# Reading substitutions in a minibinder against a DUF3168 protein

A tryptophan stands out from a β-strand of our target, a DUF3168 domain-containing protein from Cytobacillus, with aromatic and acidic residues nearby. A 70-residue minibinder lies against this patch. Nothing here has been assayed: the structures and all effects on binding are model predictions.

Target sequence: MTTLFNAHHLLLSQLVEDEQLSSLVRGVFDYVPEETEFPCVVLSEVVASPQRTKTNKGVQVEFSIEVWNVKTGKSEILNILDCIEALLETKQIAEDAFFISQEINSIEVLRDEETDYYQGKIKLKILMDMEEI

Starting binder: EEEEIRVFLSEDGKYLIIYFKGIYTKIPVSDPDLAEYLEKLIEFALDKGFRFSLGRFRIKYIIRKRKRRR

Predicted complex (target, then binder):
């Protein structure tokens, strides 16, 4: 399994296993089921870009973590985003052997024009090494 | 500057769709070799200096479906 898949799996596991977040959301998904309930957290996109590191085989990975809720639930979105931010500031989502840095690039809330639901979005950037081979 | 390999899930969730340079390829998510193929694809992309993205874009579809009461 690649270092990217390991980071994605660890991120998903950290979100699912956090007790505070679990009390605030109906689910955490990388694939959204038909019957999902709101509020929910979605790992919507992962982008990996090659990055030169001291090992010459690094990758910059950006995860998009989205929180979705109905239009009457803005305060829930804010609470959920606070919870995720606190988690990401204390939990490393890559194995130590590969980890270089982890940084939240942005946190934003908007009312989605197409659906009229609230969307929170955290962009998380991770710089890590890839295994040779 | 850089080429990109995009992977995304089909709307019904049954296929991974791979887009590269105007070509779409789809692989059933039930394919027993899927994980191995994806790992090789990622290694190839990063070795060649390509960006790799994986996205799932279902949430708006689900919300729109619920707003239609028919």
């Amino acid at each position: 399994m690649t270092t990217l898949f390991n980071a994605h799996h660890l991120l998903l596991s950290q979100l699912v296993e956090d007790e505070q977040l679990s009390s605030l959301v109906r689910g955490v998904f990388d694939y959204v089921p038909e019957e999902t309930e709101f509020p929910c957290v979605v790992l919507s996109e992962v982008v990996a870009s090659p990055q030169r590191t001291k090992t010459n085989k690094g990758v910059q990975v950006e995860f998009s973590i989205e929180v979705w809720n109905v239009k009457t639930g803005k305060s829930e979105i804010l609470n959920i985003l606070d919870c995720i931010e606190a988690l990401l500031e204390t939990k490393q989502i890559a194995e130590d052997a590969f980890f270089i840095s982890q940084e939240i690039n942005s946190i934003e809330v908007l009312r989605d024009e197409e659906t009229d639901y609230y969307q929170g979005k955290i962009k998380l950037k991770i710089l890590m090494d890839m295994e040779e081979i | 500057e850089e080429e990109e390999i995009r992977v995304f899930l089909s709307e019904d969730g049954k296929y991974l769709i791979i887009y590269f340079k105007g070509i779409y390829t789809k692989i059933p998510v039930s394919d027993p070799d899927l994980a191995e193929y994806l790992e090789k694809l990622i290694e190839f992309a990063l070795d060649k200096g390509f960006r790799f993205s994986l996205g799932r874009f279902r949430i708006k579809y689900i919300i729109r479906k619920r707003k239609r009461r028919r």

The binder's fourth strand pairs with target S44, V46 and A48. Its first helix covers target L4 and F5, and its second lies over target F38 and W68. Each variant is compared with the parent, the best design so far. Residues belong to the binder unless marked as the target's.

## 1. Positions 55 and 56

With G to K at position 55 and R to I at position 56, the binder's predicted hold on the target tightens. In the pairing strand, K55 rests against target E45, which glycine hardly reached. Position 56 trades its contacts with target D30 for packing on target Y31, keeping its backbone bond to target S44. Both side chains plausibly add buried surface, though their contributions cannot be separated. This variant becomes the parent.

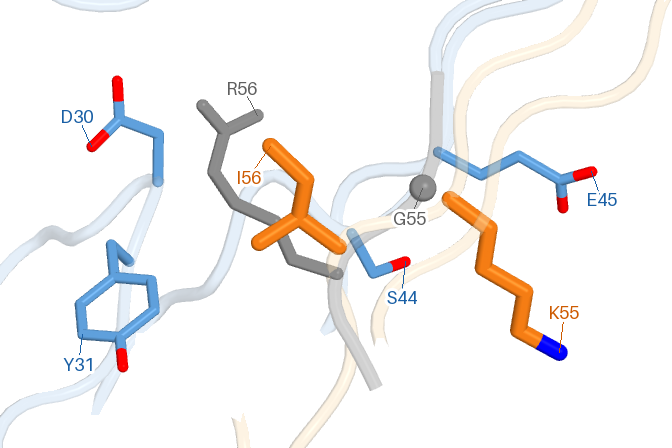
R to I at 56 and G to K at 55 near target D30, Y31, S44 and E45, with old side chains gray, new ones orange and target residues blue. Each close-up shows one of several predicted models, with close polar atoms joined by dashes; the text goes by what most predictions agree on, which may be fewer bonds.

## 2. Position 66

With R to M at position 66, the binder likely ranks below the parent. From the second helix, arginine hydrogen-bonds to the backbone of target E34 and T36. Methionine has no side-chain donor and only grazes target F38, which probably explains the decline. The parent stays.

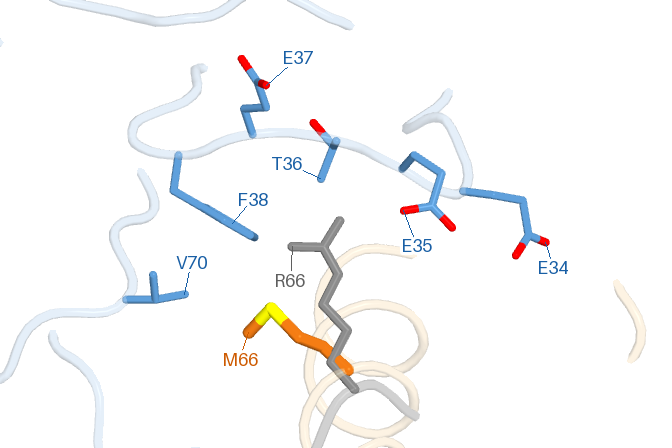
R to M at 66 near target E34, T36 and F38.

## 3. Position 59

The binder with I to M at position 59 is predicted to underperform the parent. This second-helix residue still meets target F38 and W68, and adds target V32, so the contacts alone do not explain the loss. A compact, branched side chain may fit better than a flexible one. Isoleucine remains.

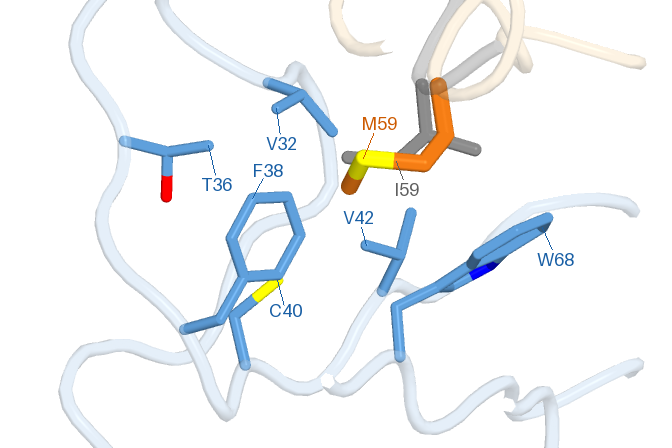
I to M at 59 among target V32, F38 and W68.

## 4. Positions 59 and 66

Together, I to F at position 59 and R to K at position 66 are predicted to be strongly detrimental to binding. The variant cannot be placed reliably on the target, so its contacts are unknown. A ring might crowd target F38 and W68, and lysine might not reproduce arginine's backbone bonds. Neither is kept.

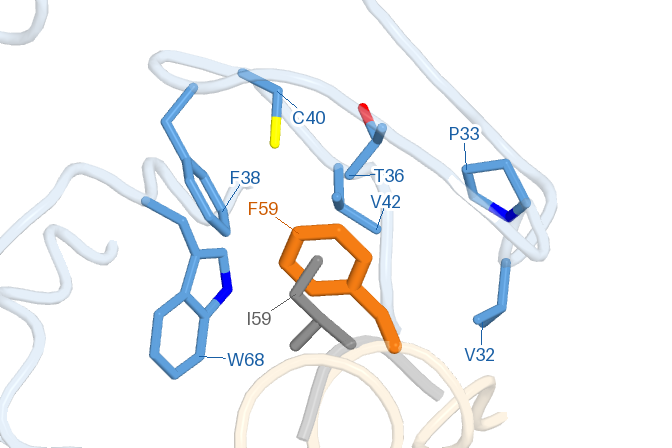
I to F at 59 near target V32, F38 and W68.

## 5. Positions 42 and 60

In silico, I to Y at position 42 with K to R at position 60 should raise affinity. On the first helix, isoleucine packs on target L4, whereas tyrosine also covers target T2, F5 and A48. R60, on the second helix, keeps the salt bridges to target D112 and E114 and lies more closely against both. Broader packing at either site could account for the gain. Both substitutions enter the parent.

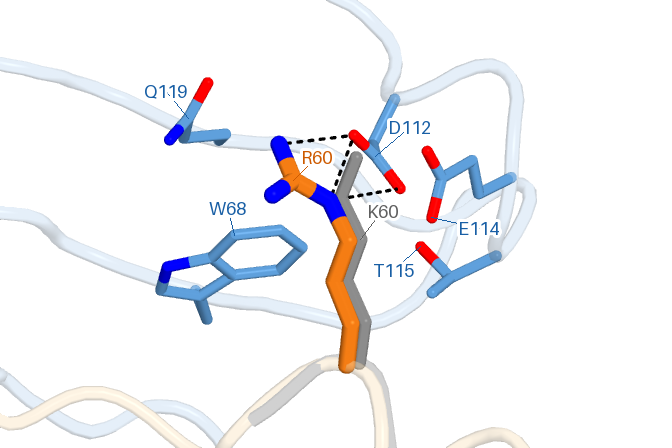
K to R at 60 near target W68, D112, E114 and T115.

## 6. Positions 49 and 66

With G to K at position 49 and R to L at position 66, the modelled grip loosens. K49, in a loop, reaches target P50 and bonds to the backbone of target N56, but brings its positive charge near target K57. Leucine, like methionine, forfeits the backbone bonds made by R66. Repulsion and lost bonds may both contribute, and the pair is dropped.

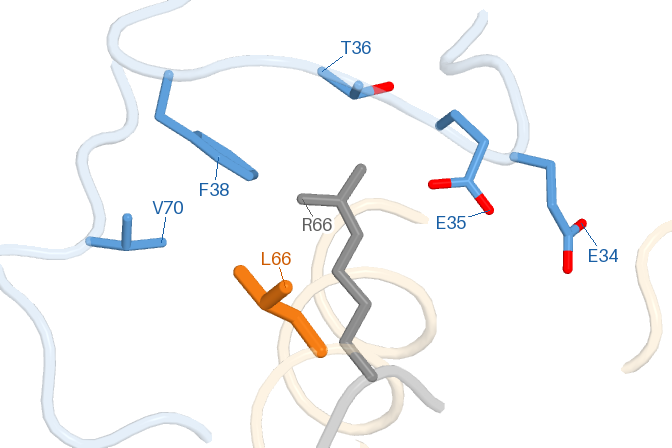
R to L at 66 near target E34, T36 and F38.

## 7. Positions 9 and 64

With L to I at position 9 and R to I at position 64, the binder likely falls behind the parent. In the first strand, I9 largely loses leucine's contact with target Y31, and the G13 backbone bond to that tyrosine disappears. On the second helix, uncharged I64 cannot keep the salt bridge to target E114. Either loss could matter, and the parent stands.

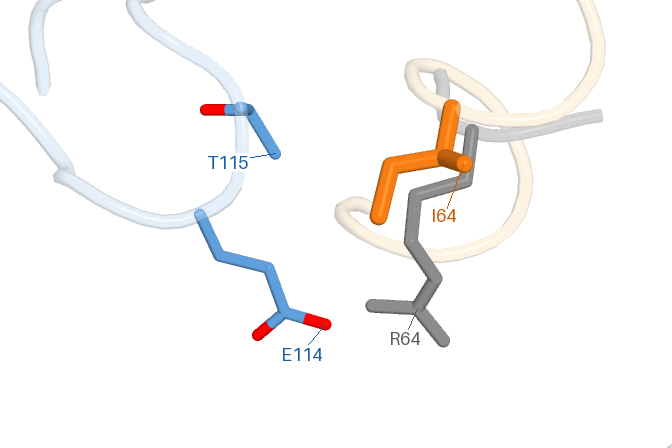
R to I at 64 beside target E114 and T115.

## 8. Positions 42 and 60

The binder with Y to F at position 42 and R to K at position 60 is expected to bind less well than the parent. F42 keeps target T2, L4 and A48 but loses target F5, as does F52. K60 retains the salt bridges with less packing around them. Preserving ring and charge is apparently not enough, so Y42 and R60 stay.

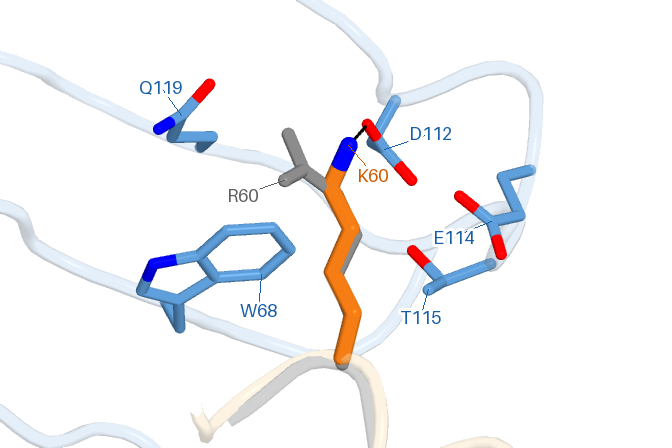
R to K at 60 near target W68, D112 and E114.

## 9. Position 62

Applied to this binder, I to H at position 62 is predicted to be roughly neutral. This second-helix residue keeps target V32 but leaves target E34. Elsewhere, F57 gains packing on target Y31, V32 and P33, while L9, G13 and R58 lose contacts with target Y31. These changes may cancel, and the parent is retained.

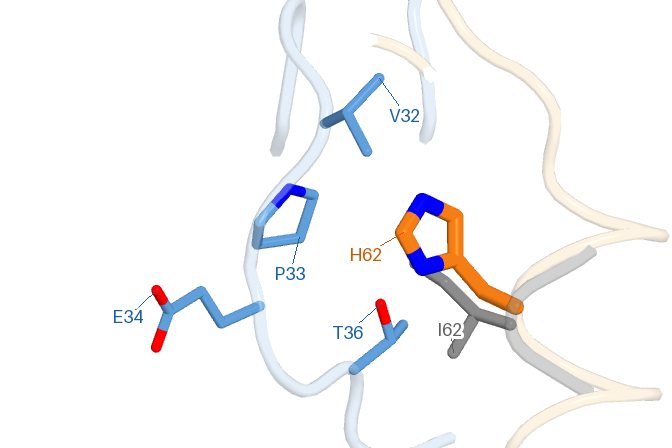
I to H at 62 near target V32 and E34.

## 10. Positions 42 and 59

In silico, Y to F at position 42 with I to Y at position 59 should lower affinity sharply. F42 holds target L4 and F5 but loses target T2 and A48. Y59 keeps target W68 and exchanges target F38 for target Q119, suggesting that a ring fits poorly in isoleucine's place. The blame cannot be divided, and both are discarded.

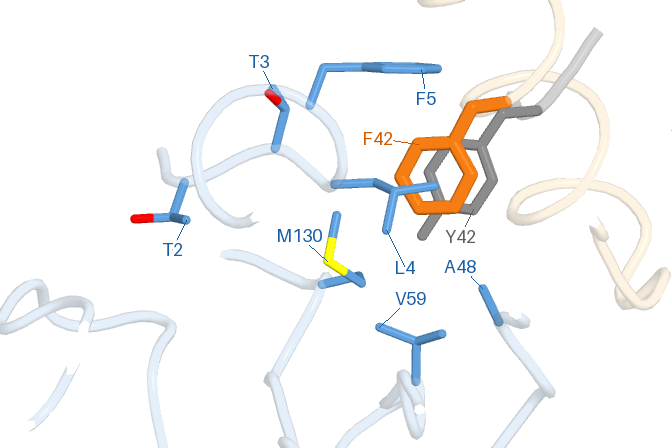
Y to F at 42 near target T2, L4, F5 and A48.

## 11. Position 38

With L to T at position 38, the computed hold on the target weakens. Leucine extends from the first helix onto target F5, which the shorter, more polar threonine scarcely reaches. F52 loses that ring too, so the hydrophobic cluster seems to depend on leucine's reach. L38 stays.

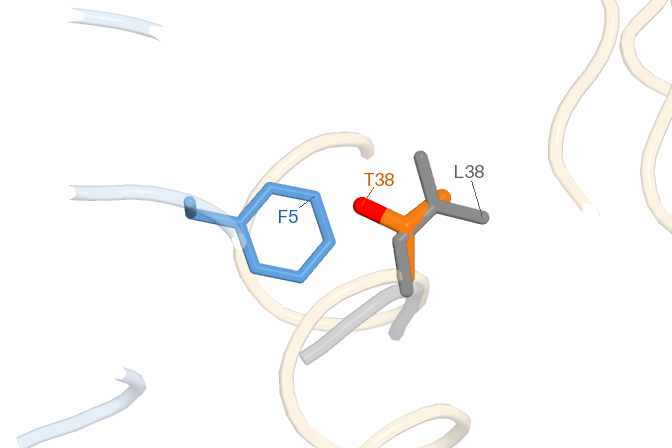
L to T at 38 beside target F5.

## 12. Positions 51 and 52

With R to H at position 51 and F to L at position 52, the binder likely ranks far below the parent. In the pairing strand, H51 preserves the hydrogen bond to target S49 and adds target P50. L52 keeps its backbone bond to target A48 but no longer packs on target L4 and F5. The missing ring is the likelier cause, though it is not tested alone. Neither is adopted.

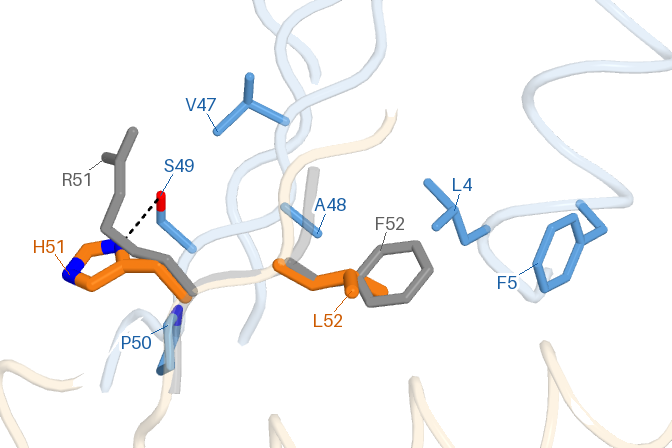
F to L at 52 and R to H at 51 near target L4, F5, S49 and P50.

## 13. Position 63

The binder with I to L at position 63 is predicted to outbind the parent. Leucine keeps target F38, T115 and Y117 but leaves target W68. R60 loses some packing, and K67 loses its bond to the backbone of target T115. The contacts therefore do not explain the gain; leucine's greater preference for helices may help. This variant is the new parent.

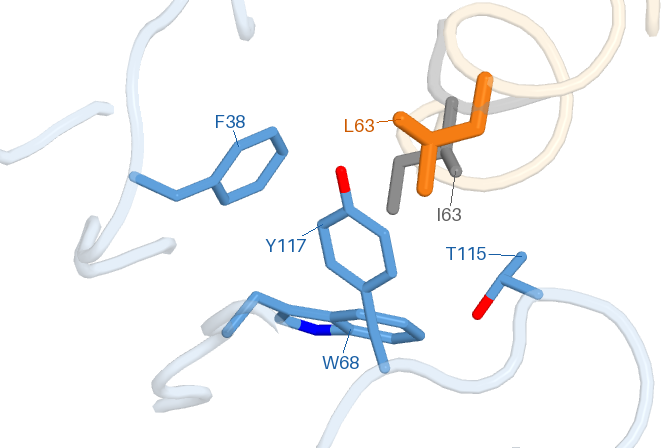
I to L at 63 among target F38, W68, T115 and Y117.

## 14. Positions 54 and 60

Combined, L to W at position 54 and R to Q at position 60 are predicted to harm binding greatly. W54 keeps its strand pairing and packing with target V46 and adds target F5 and H8. Neutral Q60 gives up the salt bridges to target D112 and E114, and several contacts with target Y31 vanish. Lost charge pairing, added bulk or both may be responsible. The parent is unchanged.

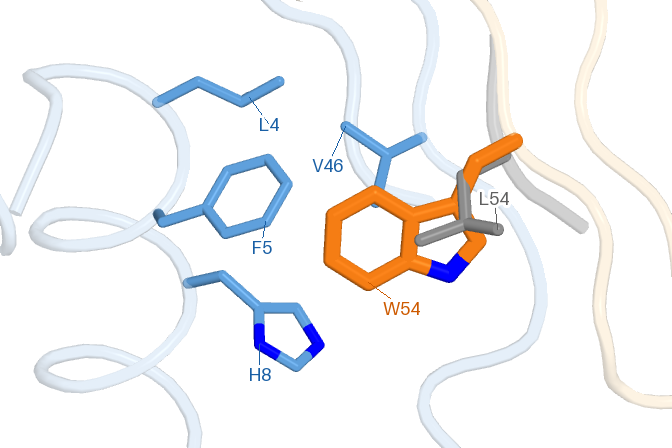
L to W at 54 near target F5, H8 and V46.

## 15. Positions 56 and 63

In silico, I to W at position 56 with L to D at position 63 should reduce affinity steeply. The binder shifts on the target. W56 keeps target Y31 and S44 and adds target D30, but D63 leaves target F38 and Y117, retaining only target T115. A carboxylate probably suits that aromatic patch poorly, although tryptophan may also drive the shift. Both are rejected.

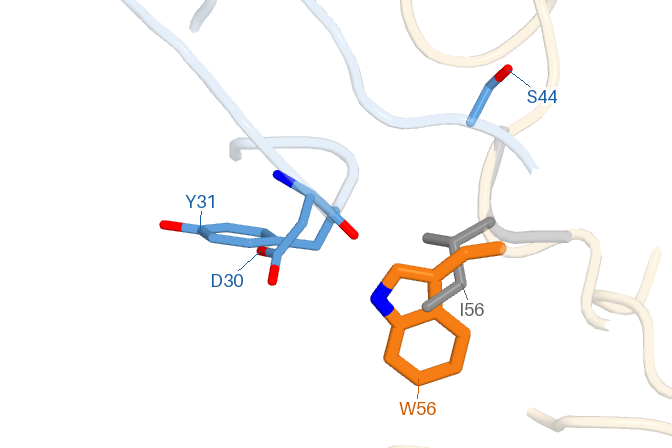
I to W at 56 near target D30, Y31 and S44.

## 16. Positions 42 and 53

With Y to A at position 42 and S to V at position 53, the predicted hold becomes much looser. Alanine reaches target F5 but not target L4 or A48, while V53 packs on target V47 as serine does. F57 also loses target S44, E66 and W68. The gap left by tyrosine is a plausible cause, without clearing valine. The parent stays.

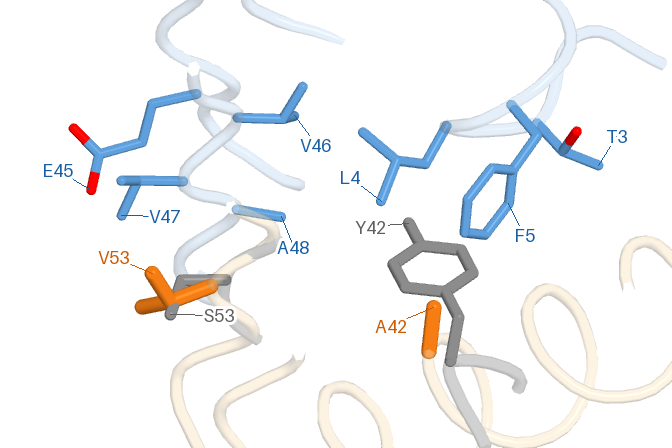
Y to A at 42 and S to V at 53 near target L4, F5, V47 and A48.

## 17. Position 62

With I to W at position 62, the binder likely ranks beneath the parent. Tryptophan leaves target V32 and E34 and only brushes target P33 and T36. Contacts around target Y31 rearrange much as with histidine, but histidine keeps target V32. This ring may simply be too large, and I62 remains.

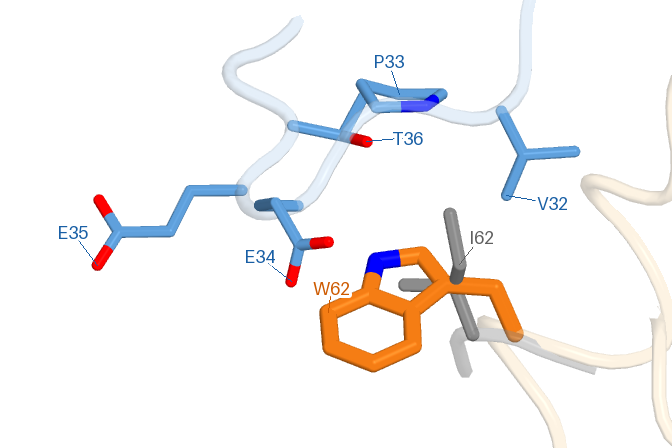
I to W at 62 near target V32, P33, E34 and T36.

## What the target wants

The best design is variant 13, which carries Y42, K55, I56, R60 and L63. It is predicted to bind far better than the starting binder, with a confidently modelled interface.

Final binder: EEEEIRVFLSEDGKYLIIYFKGIYTKIPVSDPDLAEYLEKLYEFALDKGFRFSLKIFRIRYILRKRKRRR

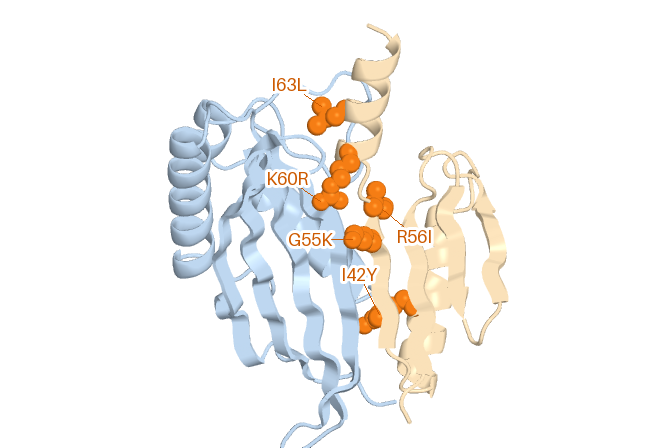
The final complex, with the target pale blue, the binder pale orange and side chains that differ from the start as orange spheres.

The predictions favor a strand paired through binder positions 52, 54 and 56, with hydrophobic packing on either side. Around target L4 and F5, they favor leucine at 38, tyrosine at 42 and phenylalanine at 52. Target Y31 is met by L9 and I56, and target E45 by K55. Near target V32, F38 and W68, medium aliphatic side chains fare best: isoleucine at 59, leucine at 63, and isoleucine at 62, where histidine is tolerated.

At the polar edge, the predictions favor arginine: at 60 and 64 for target D112 and E114, and at 66 for the backbone of target E34 and T36. They discourage smaller residues around target F5, rings at 59, tryptophan at 62, an acid at 63 and uncharged replacements for these arginines. Several of these preferences rest on paired substitutions and are less certain than those seen singly.